User: What is the target, and where does the binder sit?

Model: It is a peptidyl-tRNA hydrolase from Bacillales. A nanobody is modelled against two helical stretches and the neighboring strand and loops. All structures and changes in binding here are predictions, not measurements.

User: Here is the target: MTAPTRDIVQYYIVNTELGMSPGKIAAQVAHAATTMTLHCLLNDKSSHAVFQAWLNAGQKKIVLQGTEADLLRLSGEGYLSIRDAGHTEIPSGSLTVVVLPPADKEELRQVVGSFKLL

And the starting nanobody, numbered sequentially rather than by an antibody scheme: QVQLVESGGGLVQAGGSLRLACIASGRNVSKYNMAWFRQAPGKEREFVAAINGDDGSTYYGESVKGRFTISRDNAKNTVYLQMNRLKPEDTAVYFCAAGPFVFLGGILYGDANFWGQGTQVTVSS

This is the structural model for those sequences.
């Protein structure tokens, strides 16, 4: 019997109330992924071991759907938030994605367990 | 749940100095990056200075580099902005901001989660 392998994942919560097209959602999630990666590498040295383990395991990402209220609540808890800067299909400054740092999936159950897959 | 309160604003003559303070309260405030922004009437909000919560590295906007200094007192959960050689162009409402945002190459990426109400700085000629 072997010890369970930790399931390290990165969650994204997308604001589905904005009516974003699939392409816009993909771009906003990519923006969130880039910004979170920079945060982990440059601003949070304590996360480096978990971050490296996540990369080595294939950098699993899970995209969930949330409401505006959900994203505002998560932002108020201090999670990295992405607002659209552009003049596109949604209002400027709209809260599009909240992204969590890579972490053990079980540890994140209380934070994201109620959200559905996108 | 995080609150930021600015103080230290006021009226000062050109060439003078002011020191702004931002007191942070709430959960995990010591780990957030902190920044100062300013906004003059009719203009867009402008990045002024930032300090990294992890290692204390500092970053400055080009218009204030060499004149302003950001510092942090973790025991008091307070971030300061020392503003020297003030110019009329520095007149603005100054805002404190906090969050897990990123600085790279002097540019801020990501949005601040928490903002103060602002403090007015007016520099007379």
């Amino acid at each position: 019997m072997t010890a369970p392998t930790r399931d390290i994942v990165q969650y994204y919560i997308v604001n589905t109330e904005l009516g974003m097209s699939p392409g816009k959602i993909a771009a906003q999630v990519a923006h969130a992924a880039t910004t979170m990666t920079l945060h982990c590498l440059l601003n949070d040295k304590s996360s480096h071991a978990v971050f490296q383990a996540w990369l080595n395991a294939g950098q699993k990402k899970i995209v969930l759907q949330g409401t505006e209220a959900d994203l505002l609540r998560l932002s108020g808890e201090g999670y990295l938030s992405i607002r659209d800067a552009g003049h596109t299909e949604i209002p400027s400054g709209s809260l599009t994605v909240v992204v969590l740092p890579p972490a053990d999936k079980e540890e994140l159950r209380q934070v994201v367990g109620s959200f559905k897959l996108l | 749940q995080v609150q930021l309160v600015e103080s230290g604003g006021g009226l000062v003559q050109a060439g003078g100095s002011l020191r702004l303070a931002c007191i942070a309260s709430g959960r995990n405030v010591s780990k957030y990056n902190m920044a100062w922004f300013r906004q003059a009437p009719g203009k867009e909000r402008e990045f002024v200075a930032a300090i990294n919560g992890d290692d204390g590295s500092t970053y400055y906007g080009e218009s204030v580099k060499g004149r302003f200094t950001i510092s942090r007192d973790n025991a008091k959960n307070t971030v300061y902005l020392q503003m020297n050689r003030l110019k009329p162009e520095d007149t603005a409402v100054y805002f404190c901001a906090a969050g897990p945002f990123v600085f790279l190459g002097g540019i801020l990426y990501g949005d601040a989660n928490f903002w103060g109400q602002g403090t007015q700085v007016t520099v007379s000629s």

The first step is Val102→Ser/Phe114→Leu in the binder's CDR3. Val102 packs against target Leu38 and His39, and Phe114 against target Gly76 and Gly78. What happens?

Model: The pair is predicted to destabilize the complex greatly, and no reliable pose emerges. Both mutations probably weaken nonpolar packing, but their effects cannot be separated.

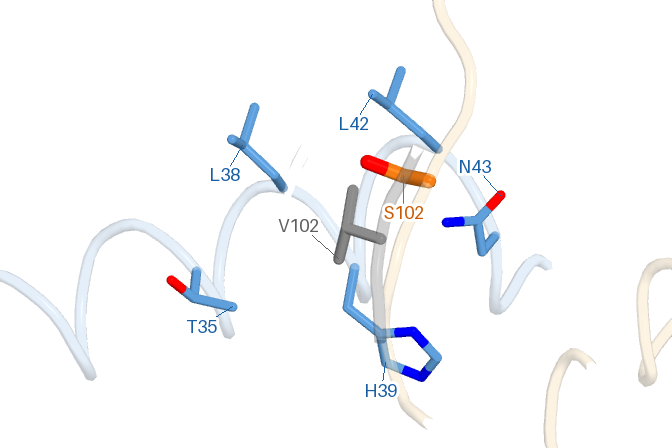
Val102→Ser near target Leu38 and His39, with the old side chain gray, the new one orange and target residues blue. In every panel, a dashed line is a polar contact in that particular model; the description keeps to bonds found in a majority of the models.

User: What about Asn52→Asp in CDR2, where the asparagine grazes target Leu42 and Asn43?

Model: It is a poorer predicted binder, with an uncertain pose. A negative charge may be unwelcome beside this helix end.

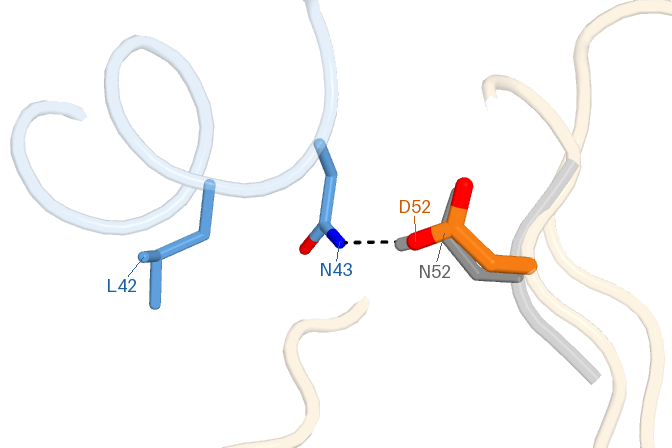
Asn52→Asp beside target Leu42 and Asn43.

User: And Val102→Ala, trimming the side chain on target Leu38 and His39?

Model: This is predicted to be harmless, though no improvement. Alanine keeps both contacts, so a methyl group seems sufficient. The running best retains valine.

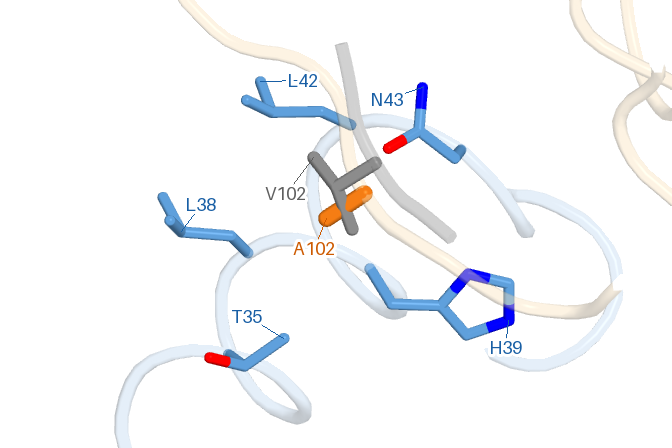
Val102→Ala near target Leu38 and His39.

User: Ile107 in CDR3 has no consistent target contact. What does Ile107→Arg do?

Model: It is predicted to stabilize the complex and joins the running best. Arginine makes no consistent contact either, while binder Asp111 gains packing on target Ser81 and loses a hydrogen bond to the Arg83 backbone. These shifts do not clearly explain the gain.

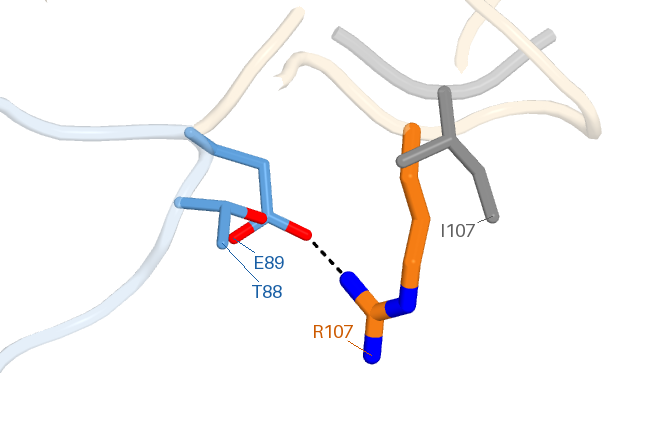
Ile107→Arg with target Thr88 and Glu89.

User: Next is Asp54→Ser/Val102→Gly. Asp54 in CDR2 rests on target Asn43, and Val102 on Leu38 and His39.

Model: The result is a much poorer predicted binder. Ser54 hydrogen-bonds to the target's Lys45 backbone, but Gly102 loses valine's packing and only brushes Asn43. That loss is a plausible cause, though this pair alone cannot establish it.

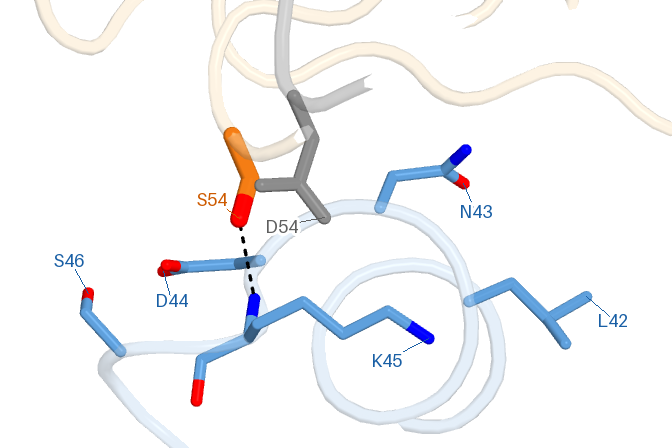
Asp54→Ser beside target Leu42 through Ser46.

User: How does Asn52→Arg fare, given asparagine's faint contact with target Leu42 and Asn43?

Model: Predicted binding is essentially unchanged, so it is not kept. Arginine touches the same residues just as lightly, and the backbone of binder Phe101 gains a hydrogen bond to Asn43. The position seems to tolerate positive charge better than negative.

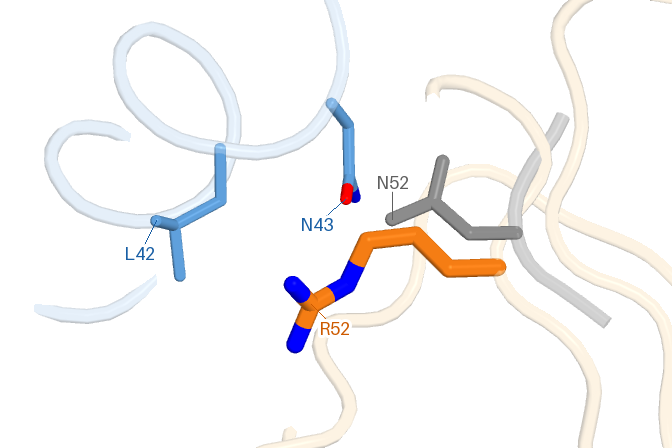
Asn52→Arg beside target Leu42 and Asn43.

User: What about Asp54→Ser alone, replacing the aspartate against target Asn43?

Model: It is predicted to be helpful and enters the running best. Serine lightly touches Leu42 and Asn43, and binder Phe101 gains a backbone hydrogen bond to Asn43. A small, neutral side chain may suit the exposed backbone carbonyls at a helix end. This also points to Gly102 as the problem in the earlier pair.

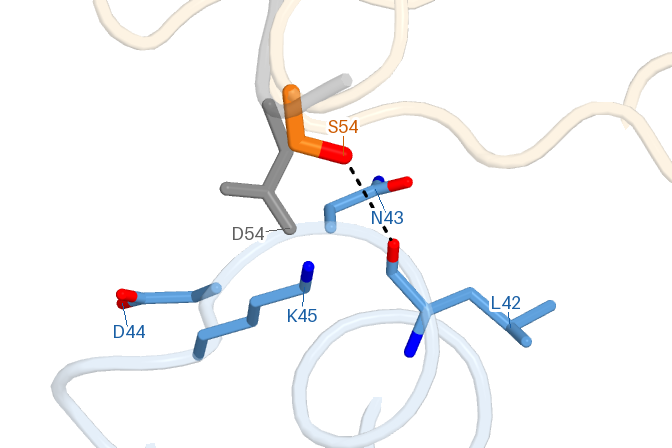
Asp54→Ser beside target Leu42 through Lys45.

User: Asp111 in CDR3 packs on target Ser81 and Arg83, with a backbone-to-backbone hydrogen bond to the first and a salt bridge to the second. What does Asp111→Trp do?

Model: It is predicted to be very harmful. Tryptophan keeps the packing and backbone bond but cannot form the salt bridge, suggesting that the charge matters more than bulk.

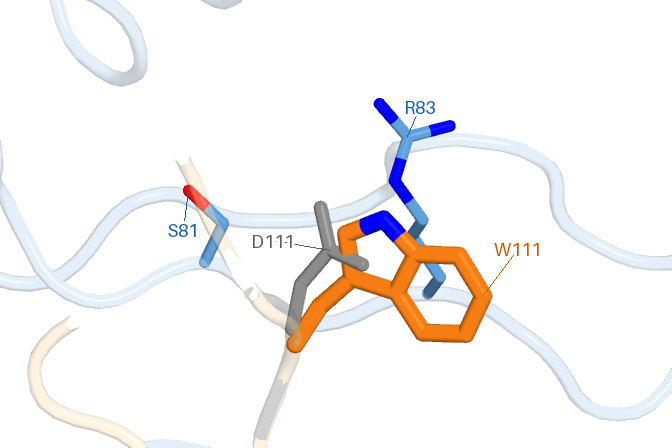
Asp111→Trp beside target Ser81 and Arg83.

User: And Phe114→Ile, where the ring lies on target Gly76 and Gly78?

Model: The complex is predicted to be strongly destabilized. Isoleucine reaches only Gly76. Despite some new packing elsewhere, the binder loses the Asp111 salt bridge and Pro100's backbone bond to target His39. Glycines leave backbone exposed, which a flat ring probably covers better than a branched chain.

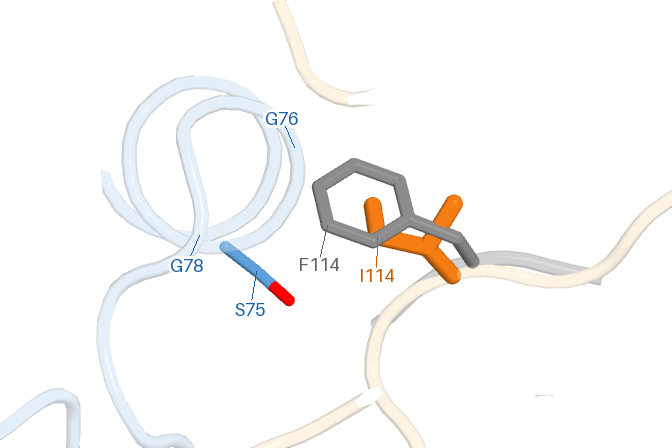
Phe114→Ile near target Ser75, Gly76 and Gly78.

User: Next comes Phe101→Trp/Phe114→Gln. Phe101 in CDR3 bonds to target Asn43 through its backbone, and Phe114 covers the two glycines.

Model: This is a far poorer predicted binder, without a dependable pose. Losing the ring at 114 would fit the previous step, but tryptophan may also contribute.

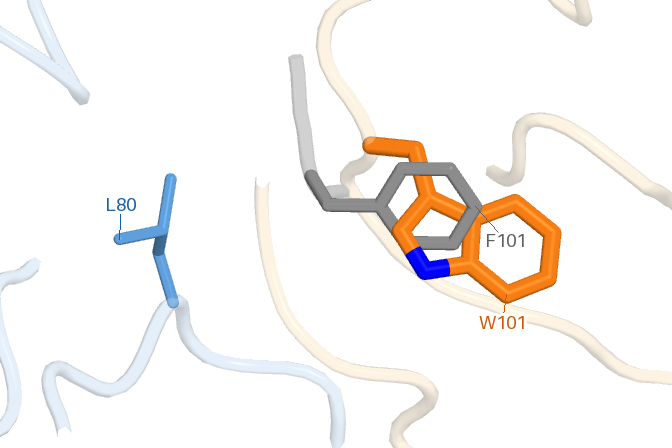
Phe101→Trp near target Leu80.

User: What does Val102→Phe do at the contact with target Leu38 and His39?

Model: It is predicted to destabilize the complex severely, leaving the pose unresolved. A space that suits valine or alanine is probably too tight for a ring.

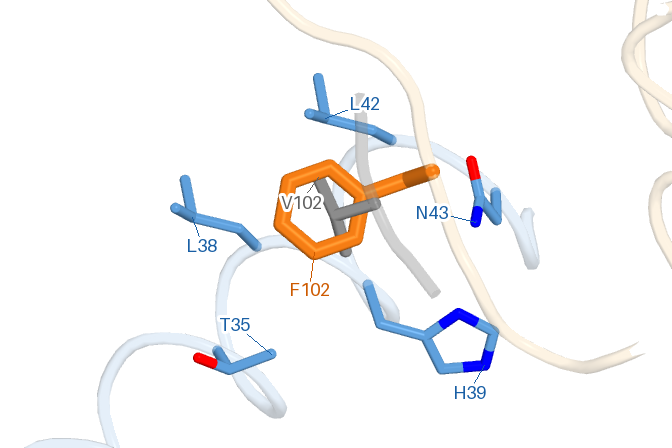
Val102→Phe near target Leu38 and His39.

User: Consider Gly110→Ile/Asp111→Phe. Gly110 skims target Thr35, Leu80, Ser81 and Ile82, while Asp111 pairs with Ser81 and Arg83.

Model: Together they are predicted to be very harmful, and no trustworthy pose results. Phenylalanine cannot form the salt bridge and isoleucine may crowd the strand, but neither is tested alone.

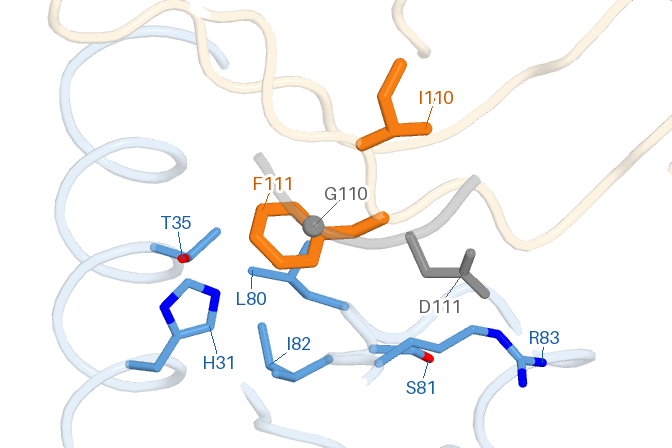
Gly110→Ile/Asp111→Phe, overlaid on the running best's pose near target Thr35 and Leu80 through Arg83.

User: What about Phe101→Ser, where the existing bond to target Asn43 uses only backbone?

Model: It makes a much poorer predicted binder. That bond survives, but binder Asn33 loses its own hydrogen bond to Asn43. The ring may support the surrounding loops, although the contacts do not show how.

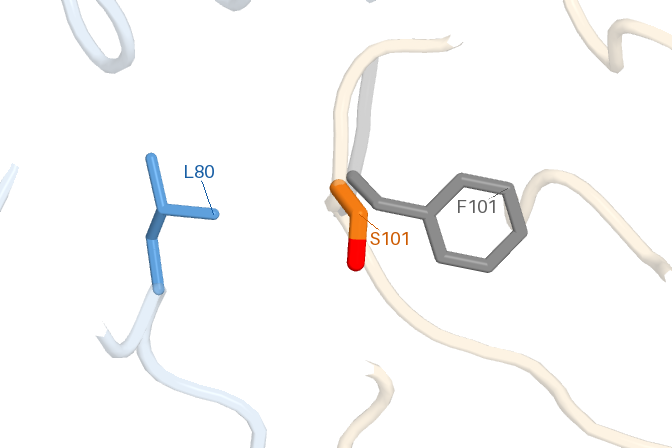
Phe101→Ser near target Leu80.

User: And Asn52→Arg/Phe103→Leu? Asn52 grazes target Leu42 and Asn43, and Phe103 in CDR3 has no stable target contact.

Model: The pair is predicted to stabilize the complex, and both mutations join the running best. Arg52 packs on Leu42 and Leu103 brushes it, perhaps covering that nonpolar side chain more fully. Arg52 alone made no difference before Ser54 was present, but Leu103 is never isolated, so the credit stays with the pair.

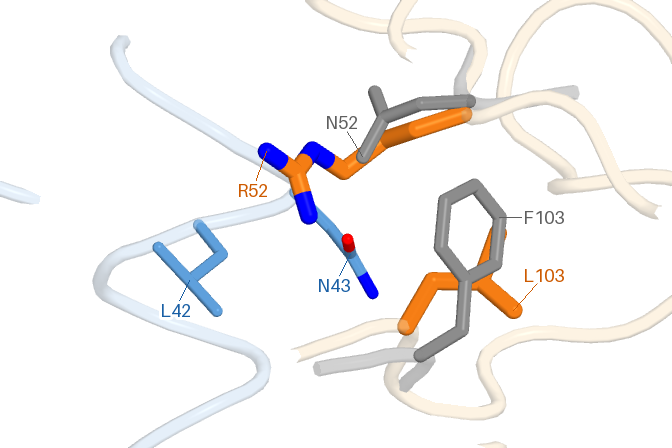
Asn52→Arg/Phe103→Leu around target Leu42 and Asn43.

User: How about Leu104→Ala/Asp111→Asn? Leu104 in CDR3 packs on target Leu38 and Leu42, and Asp111 holds Ser81 and Arg83.

Model: The predicted complex is far less stable, and its pose is unreliable. Alanine shortens a hydrophobic contact and asparagine removes the charge facing Arg83. Either or both could be responsible.

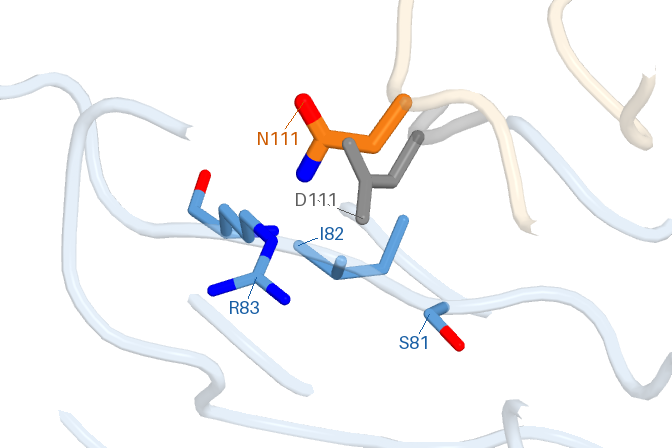
Asp111→Asn, overlaid on the running best's pose beside target Ser81, Ile82 and Arg83.

User: Ser54 now hydrogen-bonds to the backbone of target Leu42 and packs on Asn43. What does Ser54→Gly do?

Model: It is predicted to be very harmful. Glycine loses the hydrogen bond and hardly reaches Asn43, which suggests that serine's hydroxyl is useful. Added loop flexibility may also carry a cost.

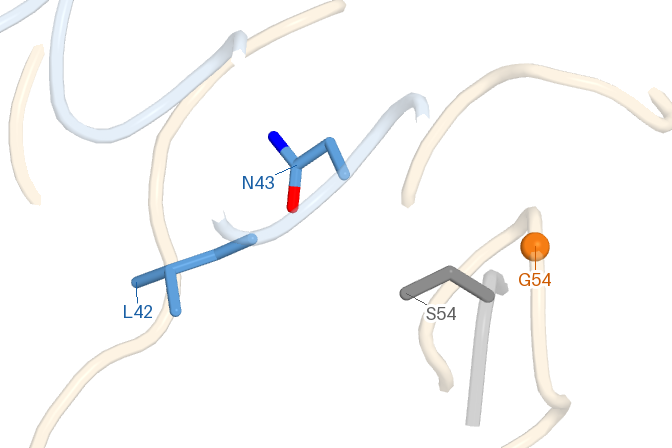
Ser54→Gly beside target Leu42 and Asn43.

User: Which design comes out best overall?

Model: The one carrying Asn52→Arg/Asp54→Ser/Phe103→Leu/Ile107→Arg. It is a far better predicted binder than the start, with a confidently modelled interface.

Its sequence is: QVQLVESGGGLVQAGGSLRLACIASGRNVSKYNMAWFRQAPGKEREFVAAIRGSDGSTYYGESVKGRFTISRDNAKNTVYLQMNRLKPEDTAVYFCAAGPFVLLGGRLYGDANFWGQGTQVTVSS

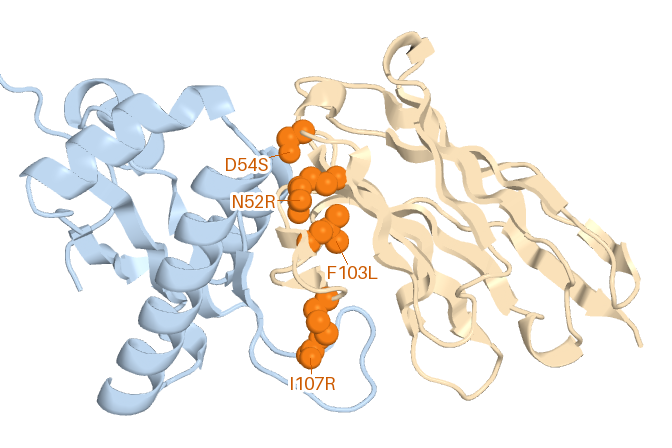
The whole final complex, with the target pale blue, the binder pale orange and side chains that differ from the start as orange spheres.

User: What does this target want from a binder?

Model: The predictions favor nonpolar cover for target Leu38, His39 and Leu42, from a small side chain at binder 102 and leucine at 104. The Arg52/Leu103 pair adds to it. At the helix end, they favor serine at binder 54, while binder Asn33 and the backbones of Pro100 and Phe101 hydrogen-bond to target Asn43.

Across the site, they favor binder Asp111 opposite target Arg83 and Phe114 over target Gly76 and Gly78. Binder Asn113 bonds to the backbone of target Ser75 and Tyr79, though it is never varied. Arginine is preferred to isoleucine at binder 107, for unclear reasons.

The predictions argue against aspartate at binder 52, glycine at 54, a ring or probably glycine at 102, losing the charge at 111, and giving up the rings at 101 and 114.